# Redesigning a nanobody against a Comamonadaceae excisionase

The target is an excisionase from Comamonadaceae: MIEEAFDAFARSVAAHVACEISPCPVYLAPDRFVTIKLHAAVSGYSEAAIRSKIKEGVWSEGREYVRAPDGHVFIDREGVQRWLVRGS

The starting nanobody, numbered sequentially along its chain: QVQLVESGGGLVQAGGSLRLSCAASGFTLSDASVNWFRRAPGKEREFVAAISEGGGRTFYTDSVQGRFTISRDHAKNTVSLQMNSLRPEDTAVYYCAAYEDIGDDLYSYWGQGTRVTVSA

Modelled complex:
């Protein structure tokens, strides 16, 4: 508890200092849930291929993609990884 | 506002048939790819069938291939799922979903579901 709080505080201070000293280079890593465009940019699948997998039922809601409350479809990168290794 | 409404569910004995319908308001289904999903008690929602924009291609999960048929009625702006040779494991709430491309983004719209119960 005390030890964990100290570690969290120290990490927070280090992050603030790094960003205040100089402009940090930003190396974006995709989040778990990404747009189709971002998934295409990092996966080697075209956007058309991704749309087809969704529309043809190869990828399913709650497994390889999710629907946000506004209806927007996001790819679940962990779900896609499970699909890739599930095999044939 | 887009609304999808499923209908046609009910109780049927194994071996029987049901025809589900998905109707849209505020949205033209013939311009959209439409999917059917189902959710059995205690299980995750699973894909059942799909029909492409314009209706040229259809897709089915293995367990329903040959028993279920998805089709469109352009005049009524509906998509139907004909379910033949029903089995108790087909018992689920069935949902239709439609997909819309808006710019580079994909949106999906879902109905509230219709219950299908297949008794042994």
């Amino acid at each position: 508890m005390i030890e964990e709080a100290f570690d969290a505080f120290a990490r927070s201070v280090a992050a603030h200092v790094a960003c205040e000293i100089s402009p940090c280079p930003v190396y974006l890593a995709p989040d778990r849930f990404v747009t189709i465009k971002l998934h295409a940019a990092v996966s080697g699948y075209s956007e058309a291929a991704i749309r087809s997998k969704i529309k043809e039922g190869v990828w399913s809601e709650g497994r390889e993609y999710v629907r946000a409350p506004d209806g927007h479809v996001f790819i679940d990168r962990e779900g896609v990884q499970r699909w890739l290794v599930r095999g044939s | 506002q887009v609304q999808l409404v499923e209908s046609g569910g009910g109780l049927v004995q194994a071996g029987g048939s049901l025809r589900l319908s998905c109707a849209a308001s505020g949205f033209t289904l013939s311009d959209a790819s439409v999917n059917w999903f189902r959710r059995a008690p205690g299980k995750e929602r699973e894909f059942v069938a799909a029909i492409s924009e314009g209706g040229g291609r259809t897709f089915y999960t293995d367990s329903v291939q040959g028993r279920f048929t998805i089709s469109r009625d352009h005049a009524k702006n509906t998509v139907s799922l004909q379910m033949n040779s029903l089995r108790p494991e087909d018992t689920a709430v069935y949902y239709c979903a439609a997909y819309e491309d808006i710019g580079d983004d994909l949106y999906s719209y879902w109905g509230q579901g219709t219950r299908v119960t297949v008794s042994a």

Every structure and binding effect here is a computed prediction, and none has been measured.

## The CDR loops at target H72, K55 and E56

In round 1, D105→Y probably leaves the binder holding the target less tightly. The original aspartate, in CDR3, rests against the target's H72 and hydrogen bonds to it. Tyrosine keeps the contact but loses the bond, a likely reason for the drop. The starting design remains the template, the best design so far, on which each round builds.

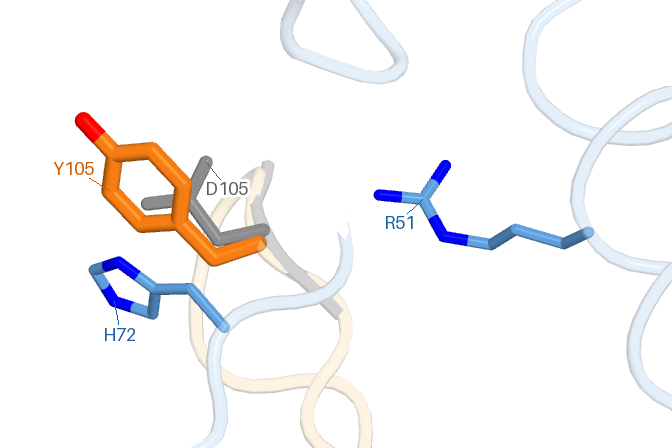
D105→Y near target R51 and H72, with the old side chain gray, the new one orange and target residues blue. Here and below, any dashes link polar atoms that lie close in one sampled model; the text goes by what most predictions agree on, which may be fewer bonds.

Round 2 combines S33→E and G103→Q, and is predicted to weaken binding greatly. In the template, S33 of CDR1 lies against the target's K55, while G103 of CDR3 just grazes its R51. The variant cannot be placed reliably on the target, so neither substitution can be singled out.

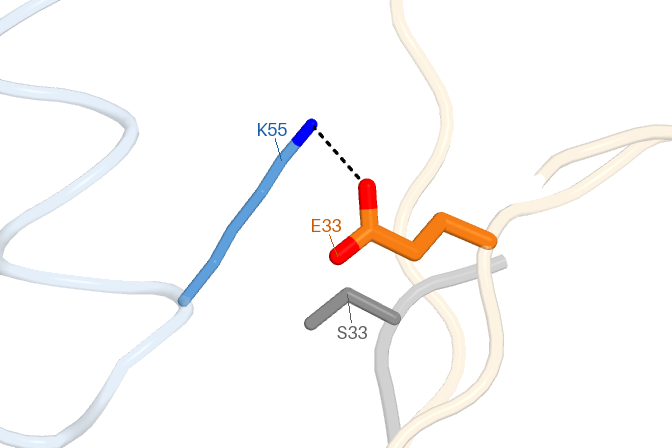
S33→E beside target K55.

If Y107→T is introduced, as in round 3, binding is expected to weaken. This CDR3 tyrosine covers G71 and H72 on a target strand. The smaller threonine reaches only G71, which suggests that the ring's broad surface is useful.

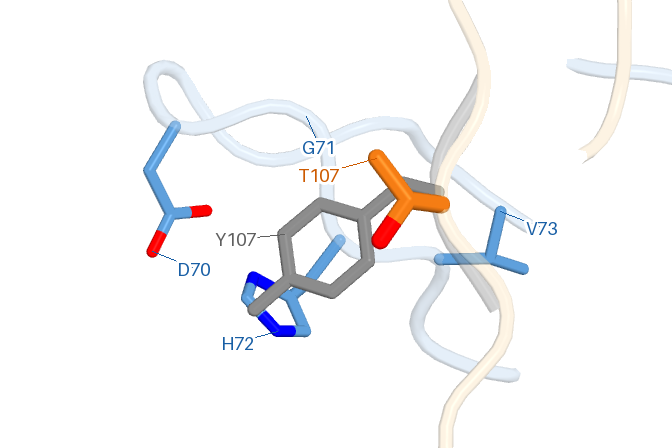
Y107→T alongside target D70, G71, H72 and V73.

Round 4's R57→Y probably loosens the binder's grip. The CDR2 arginine forms a salt bridge with the target's E56, whereas the uncharged tyrosine finds no lasting partner. Losing that charge pair is the simplest explanation.

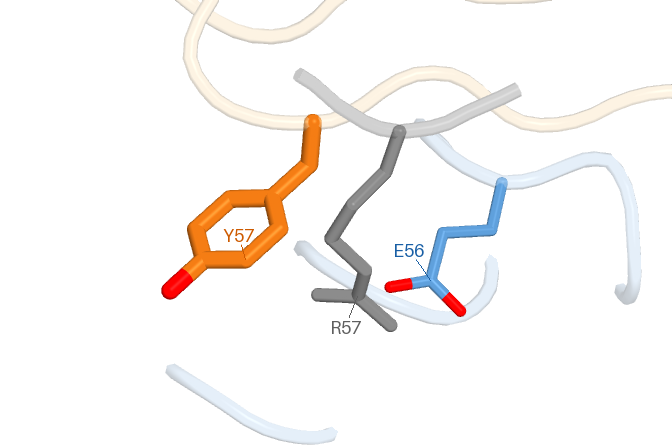
R57→Y near target E56.

## Around the target's R51, I54 and K55

Round 5 pairs D105→L with L106→W, and predicted binding falls sharply. The template's L106, in CDR3, nestles among the target's hydrophobic I36, I54 and V73, and its backbone hydrogen bonds to that of V73. No dependable arrangement emerges for the variant. Tryptophan may be too bulky, and leucine at 105 cannot replace aspartate's side-chain hydrogen bond, but this round does not separate the effects.

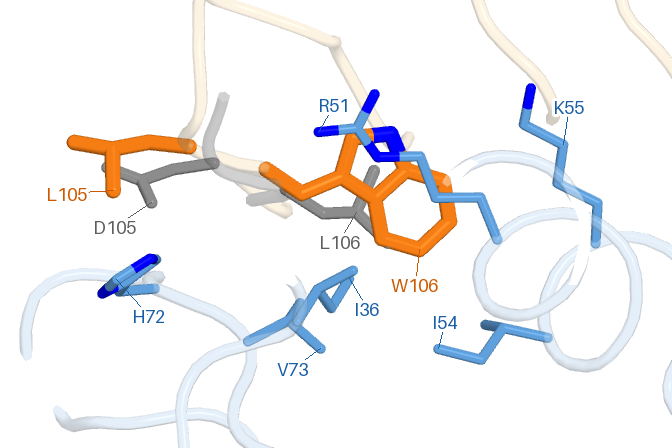
D105→L and L106→W among target I36, R51, I54, K55, H72 and V73.

If S33→D goes in alone, in round 6, binding is expected to become much weaker. Aspartate touches the target's K55 just as serine does, but the binder's E53 loses its salt bridge to that lysine. New contacts from binder D104 to target K37 and binder W110 to target E61 do not compensate. An acid beside a lysine looks attractive, yet it may disturb an acid already paired there.

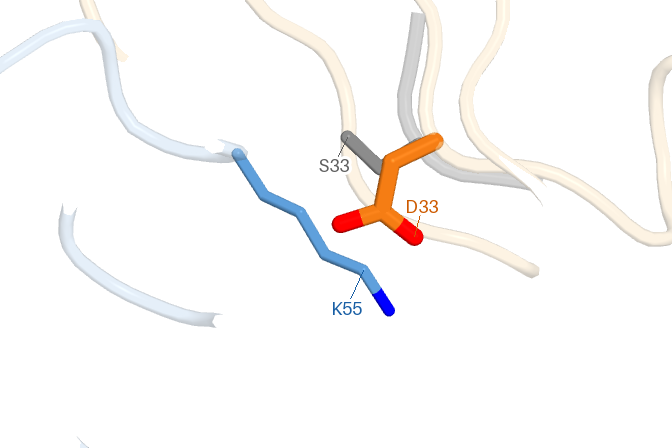
S33→D beside target K55.

Together, round 7's E53→P, D101→S and G103→R probably leave the binder far less tightly bound. They remove the salt bridges from binder E53 to target K55 and from binder D101 to target R51 and K55, while adding a positive charge near R51. That plausibly spoils the match to this basic patch, although the modelled complex is too uncertain to show new contacts.

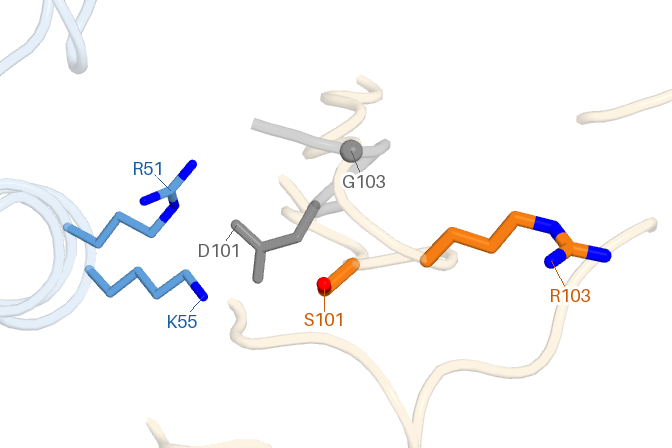
D101→S and G103→R near target R51 and K55, with the variant overlaid on the earlier design's pose.

Round 8 tests L106→Y by itself, and the prediction is a large loss of binding. Leucine's fit among the target's I36, I54 and V73 gives way to a complex with no trustworthy orientation. A larger, rigid ring with a polar tip seems poorly suited to this hydrophobic spot.

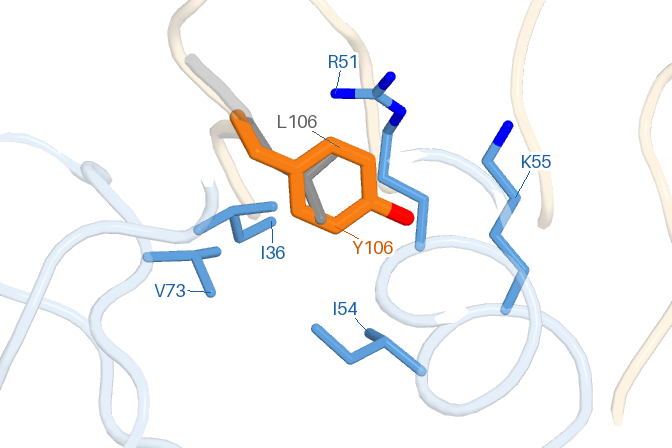
L106→Y among target I36, R51, I54, K55 and V73.

## CDR2 at target E56, and CDR3 along the strand

If R57→K, F59→R and Y107→N are introduced together, in round 9, the expected result is weaker binding. Lysine preserves the salt bridge to the target's E56. Arginine at 59 trades phenylalanine's contact with E56 for a hydrogen bond to its backbone and a contact with target V58. Asparagine at 107 leaves the target's G71 and H72 and only brushes its R67, while binder D104 loses its salt bridge to target K37. The lost tyrosine echoes round 3, but may not be the whole cause.

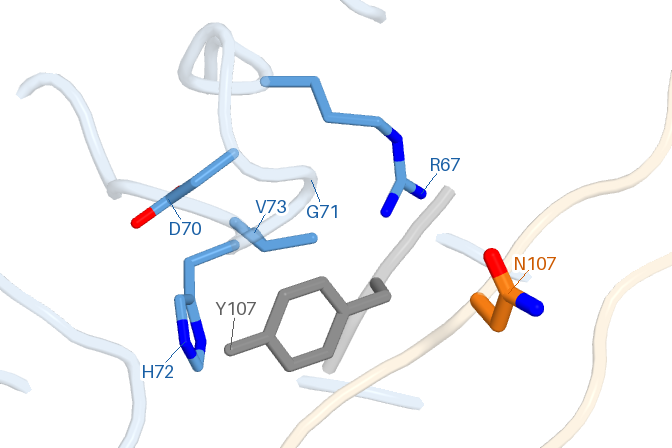
Y107→N near target R67, D70, G71, H72 and V73.

In round 10, A50→R probably makes the binder hold on less firmly. Both side chains at this CDR2 position touch the target's E56, but with arginine the binder shifts, separating its F47 from target G57 and its F59 from target E56. There may be too little room for a long side chain.

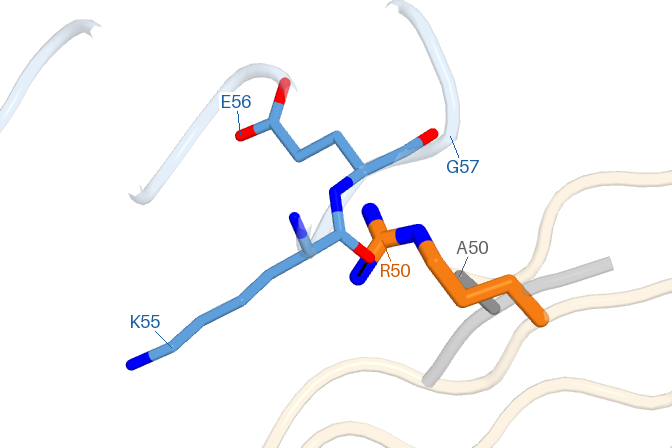
A50→R beside target K55, E56 and G57.

Round 11 brings D105→T, which weakens predicted binding. Threonine stays against the target's H72 without hydrogen bonding to it, and a new contact between binder D101 and target R51 is not enough to offset the change. A large and a small neutral replacement have now both lost the bond, hinting that an acid suits this position.

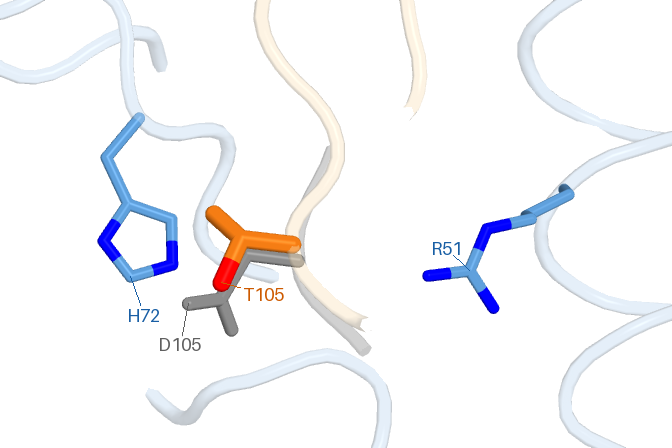
D105→T near target R51 and H72.

If S52→Q and S108→Q enter the binder, as in round 12, binding is predicted to improve. In CDR2, S52 has no consistent target contact, whereas glutamine reaches far enough to hydrogen bond with the target's E56. In CDR3, Q108 keeps the backbone bond to target G71, adds a hydrogen bond to target Y65 and leans on target R67. Meanwhile, binder Y99 loses its own bond to Y65, and binder W110 its contact with target E61. Either glutamine could account for the gain, and both enter the new template.

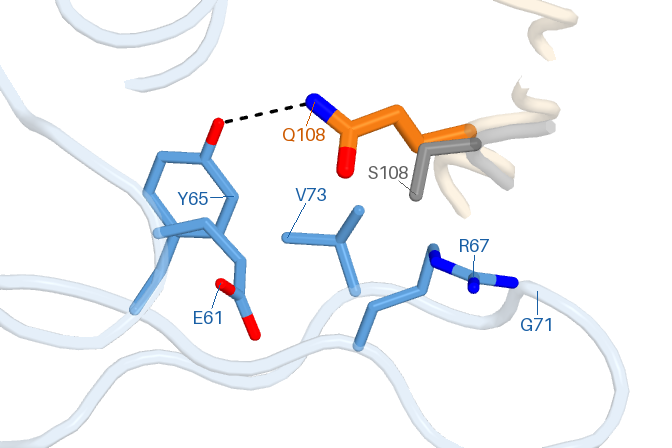
S108→Q among target E61, Y65, R67, G71 and V73.

Against that template, round 13's A50→D probably gives looser binding. Alanine and aspartate both only skim the target's K55 and E56, so direct contacts explain little. Elsewhere, binder Y99 loses contact with target I54, though the binder's Q108 and W110 gain hydrogen bonds to target R67 and E61, respectively. Taken with round 10, this suggests that position 50 is best kept small and neutral.

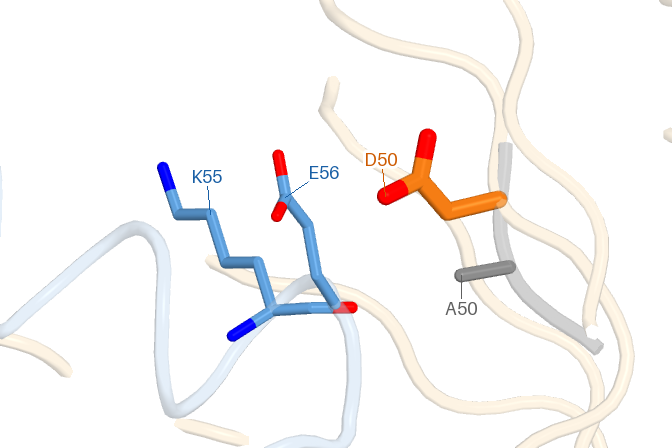
A50→D near target K55 and E56.

## CDR3 between target I36 and R51

Round 14 introduces L106→H, which greatly weakens computed binding. Histidine still touches the target's I36 and V73 and keeps the backbone bond to V73, but it meets R51 in place of I54. Binder D104 also loses its backbone hydrogen bond to target R51. As with tyrosine and tryptophan, a flat ring appears to be a poor stand-in for branched, nonpolar leucine.

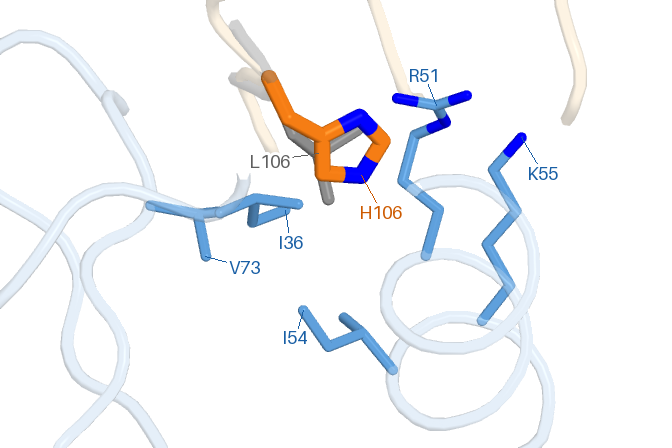
L106→H among target I36, R51, I54, K55 and V73.

If D104→G, D105→E and Q108→S are made together, in round 15, binding is expected to strengthen. Glycine at 104 gives up a salt bridge to the target's K37, but removes a negative charge close to its E47 and retains the backbone bond to its R51. Glutamate at 105, one carbon longer than aspartate, keeps the hydrogen bond to target H72. It also reaches target T35 and I36 and hydrogen bonds to the backbone of I36 and K37.

Returning 108 to serine drops glutamine's side-chain contacts, leaving backbone bonds to target R67 and G71. Binder Y99 regains its bond to target Y65 but leaves target K55. The binder's N35 and F37 pick up target I54 and S60, respectively, while its E44 loses a salt bridge to target R63. Less repulsion and longer reach may both help, though no substitution is isolated. All three join the template.

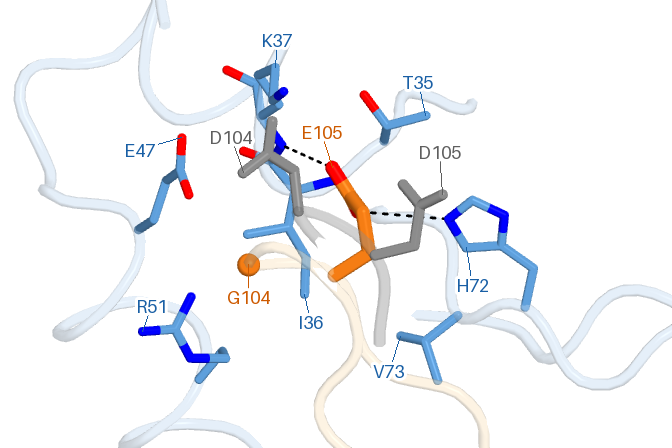
D104→G and D105→E near target T35, I36, K37, E47, R51 and H72.

In round 16, D101→E probably leaves the binder gripping the target more tightly. In the current template, this CDR3 aspartate forms a salt bridge only with the target's R51. Glutamate lies along R51 and pairs with both it and K55, apparently thanks to its extra length. Binder A50 also settles against target E56, and the substitution is kept.

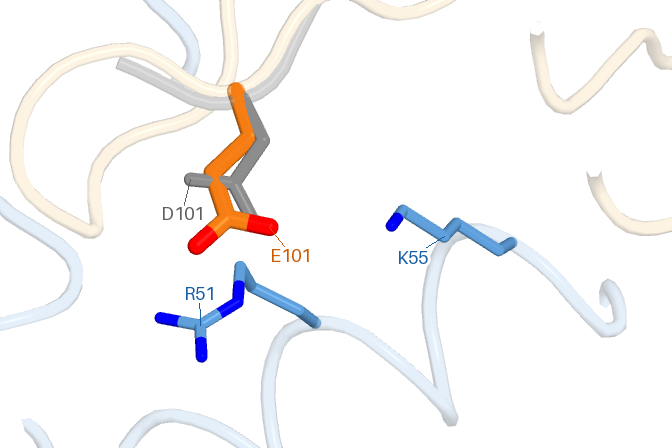
D101→E beside target R51 and K55.

## What this target wants from a binder

The best design carries S52→Q, D101→E, D104→G and D105→E. Its interface is modelled with confidence, and its predicted binding is far better than that of the starting design.

Its sequence is: QVQLVESGGGLVQAGGSLRLSCAASGFTLSDASVNWFRRAPGKEREFVAAIQEGGGRTFYTDSVQGRFTISRDHAKNTVSLQMNSLRPEDTAVYYCAAYEEIGGELYSYWGQGTRVTVSA

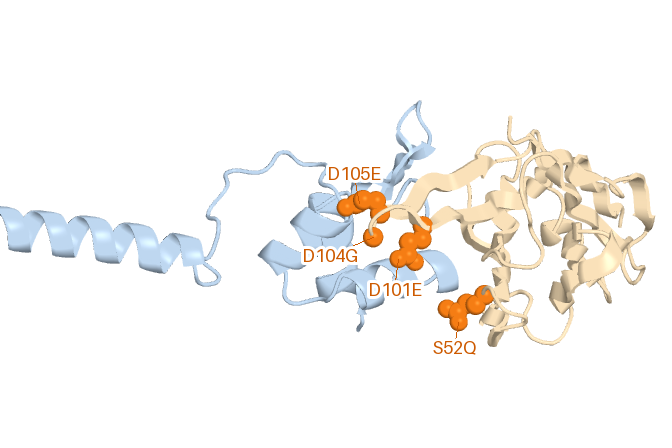
The whole final complex, with the target pale blue, the binder pale orange and side chains that differ from the start as orange spheres.

The predictions favor a binder anchored by CDR3. Leucine at 106 fits among the target's I36, I54 and V73, tyrosine at 107 covers its G71 and H72, and the backbones of 106 and 108 hydrogen bond to that same strand.

They also favor acids with enough reach: binder E53 and E101 at the target's basic R51 and K55 patch, and binder E105 at the backbone of its I36 and K37. Glycine at 104 and glutamine at 52 are supported only as parts of combinations, and the glutamine's bond to target E56 does not persist in the final model. Arginine is preferred to tyrosine at 57, though its salt bridge is likewise absent by the end.

The changes to avoid, by these predictions, are rings at 106, small polar residues at 107, neutral replacements at 105, charged residues at 50 and an extra acid at 33.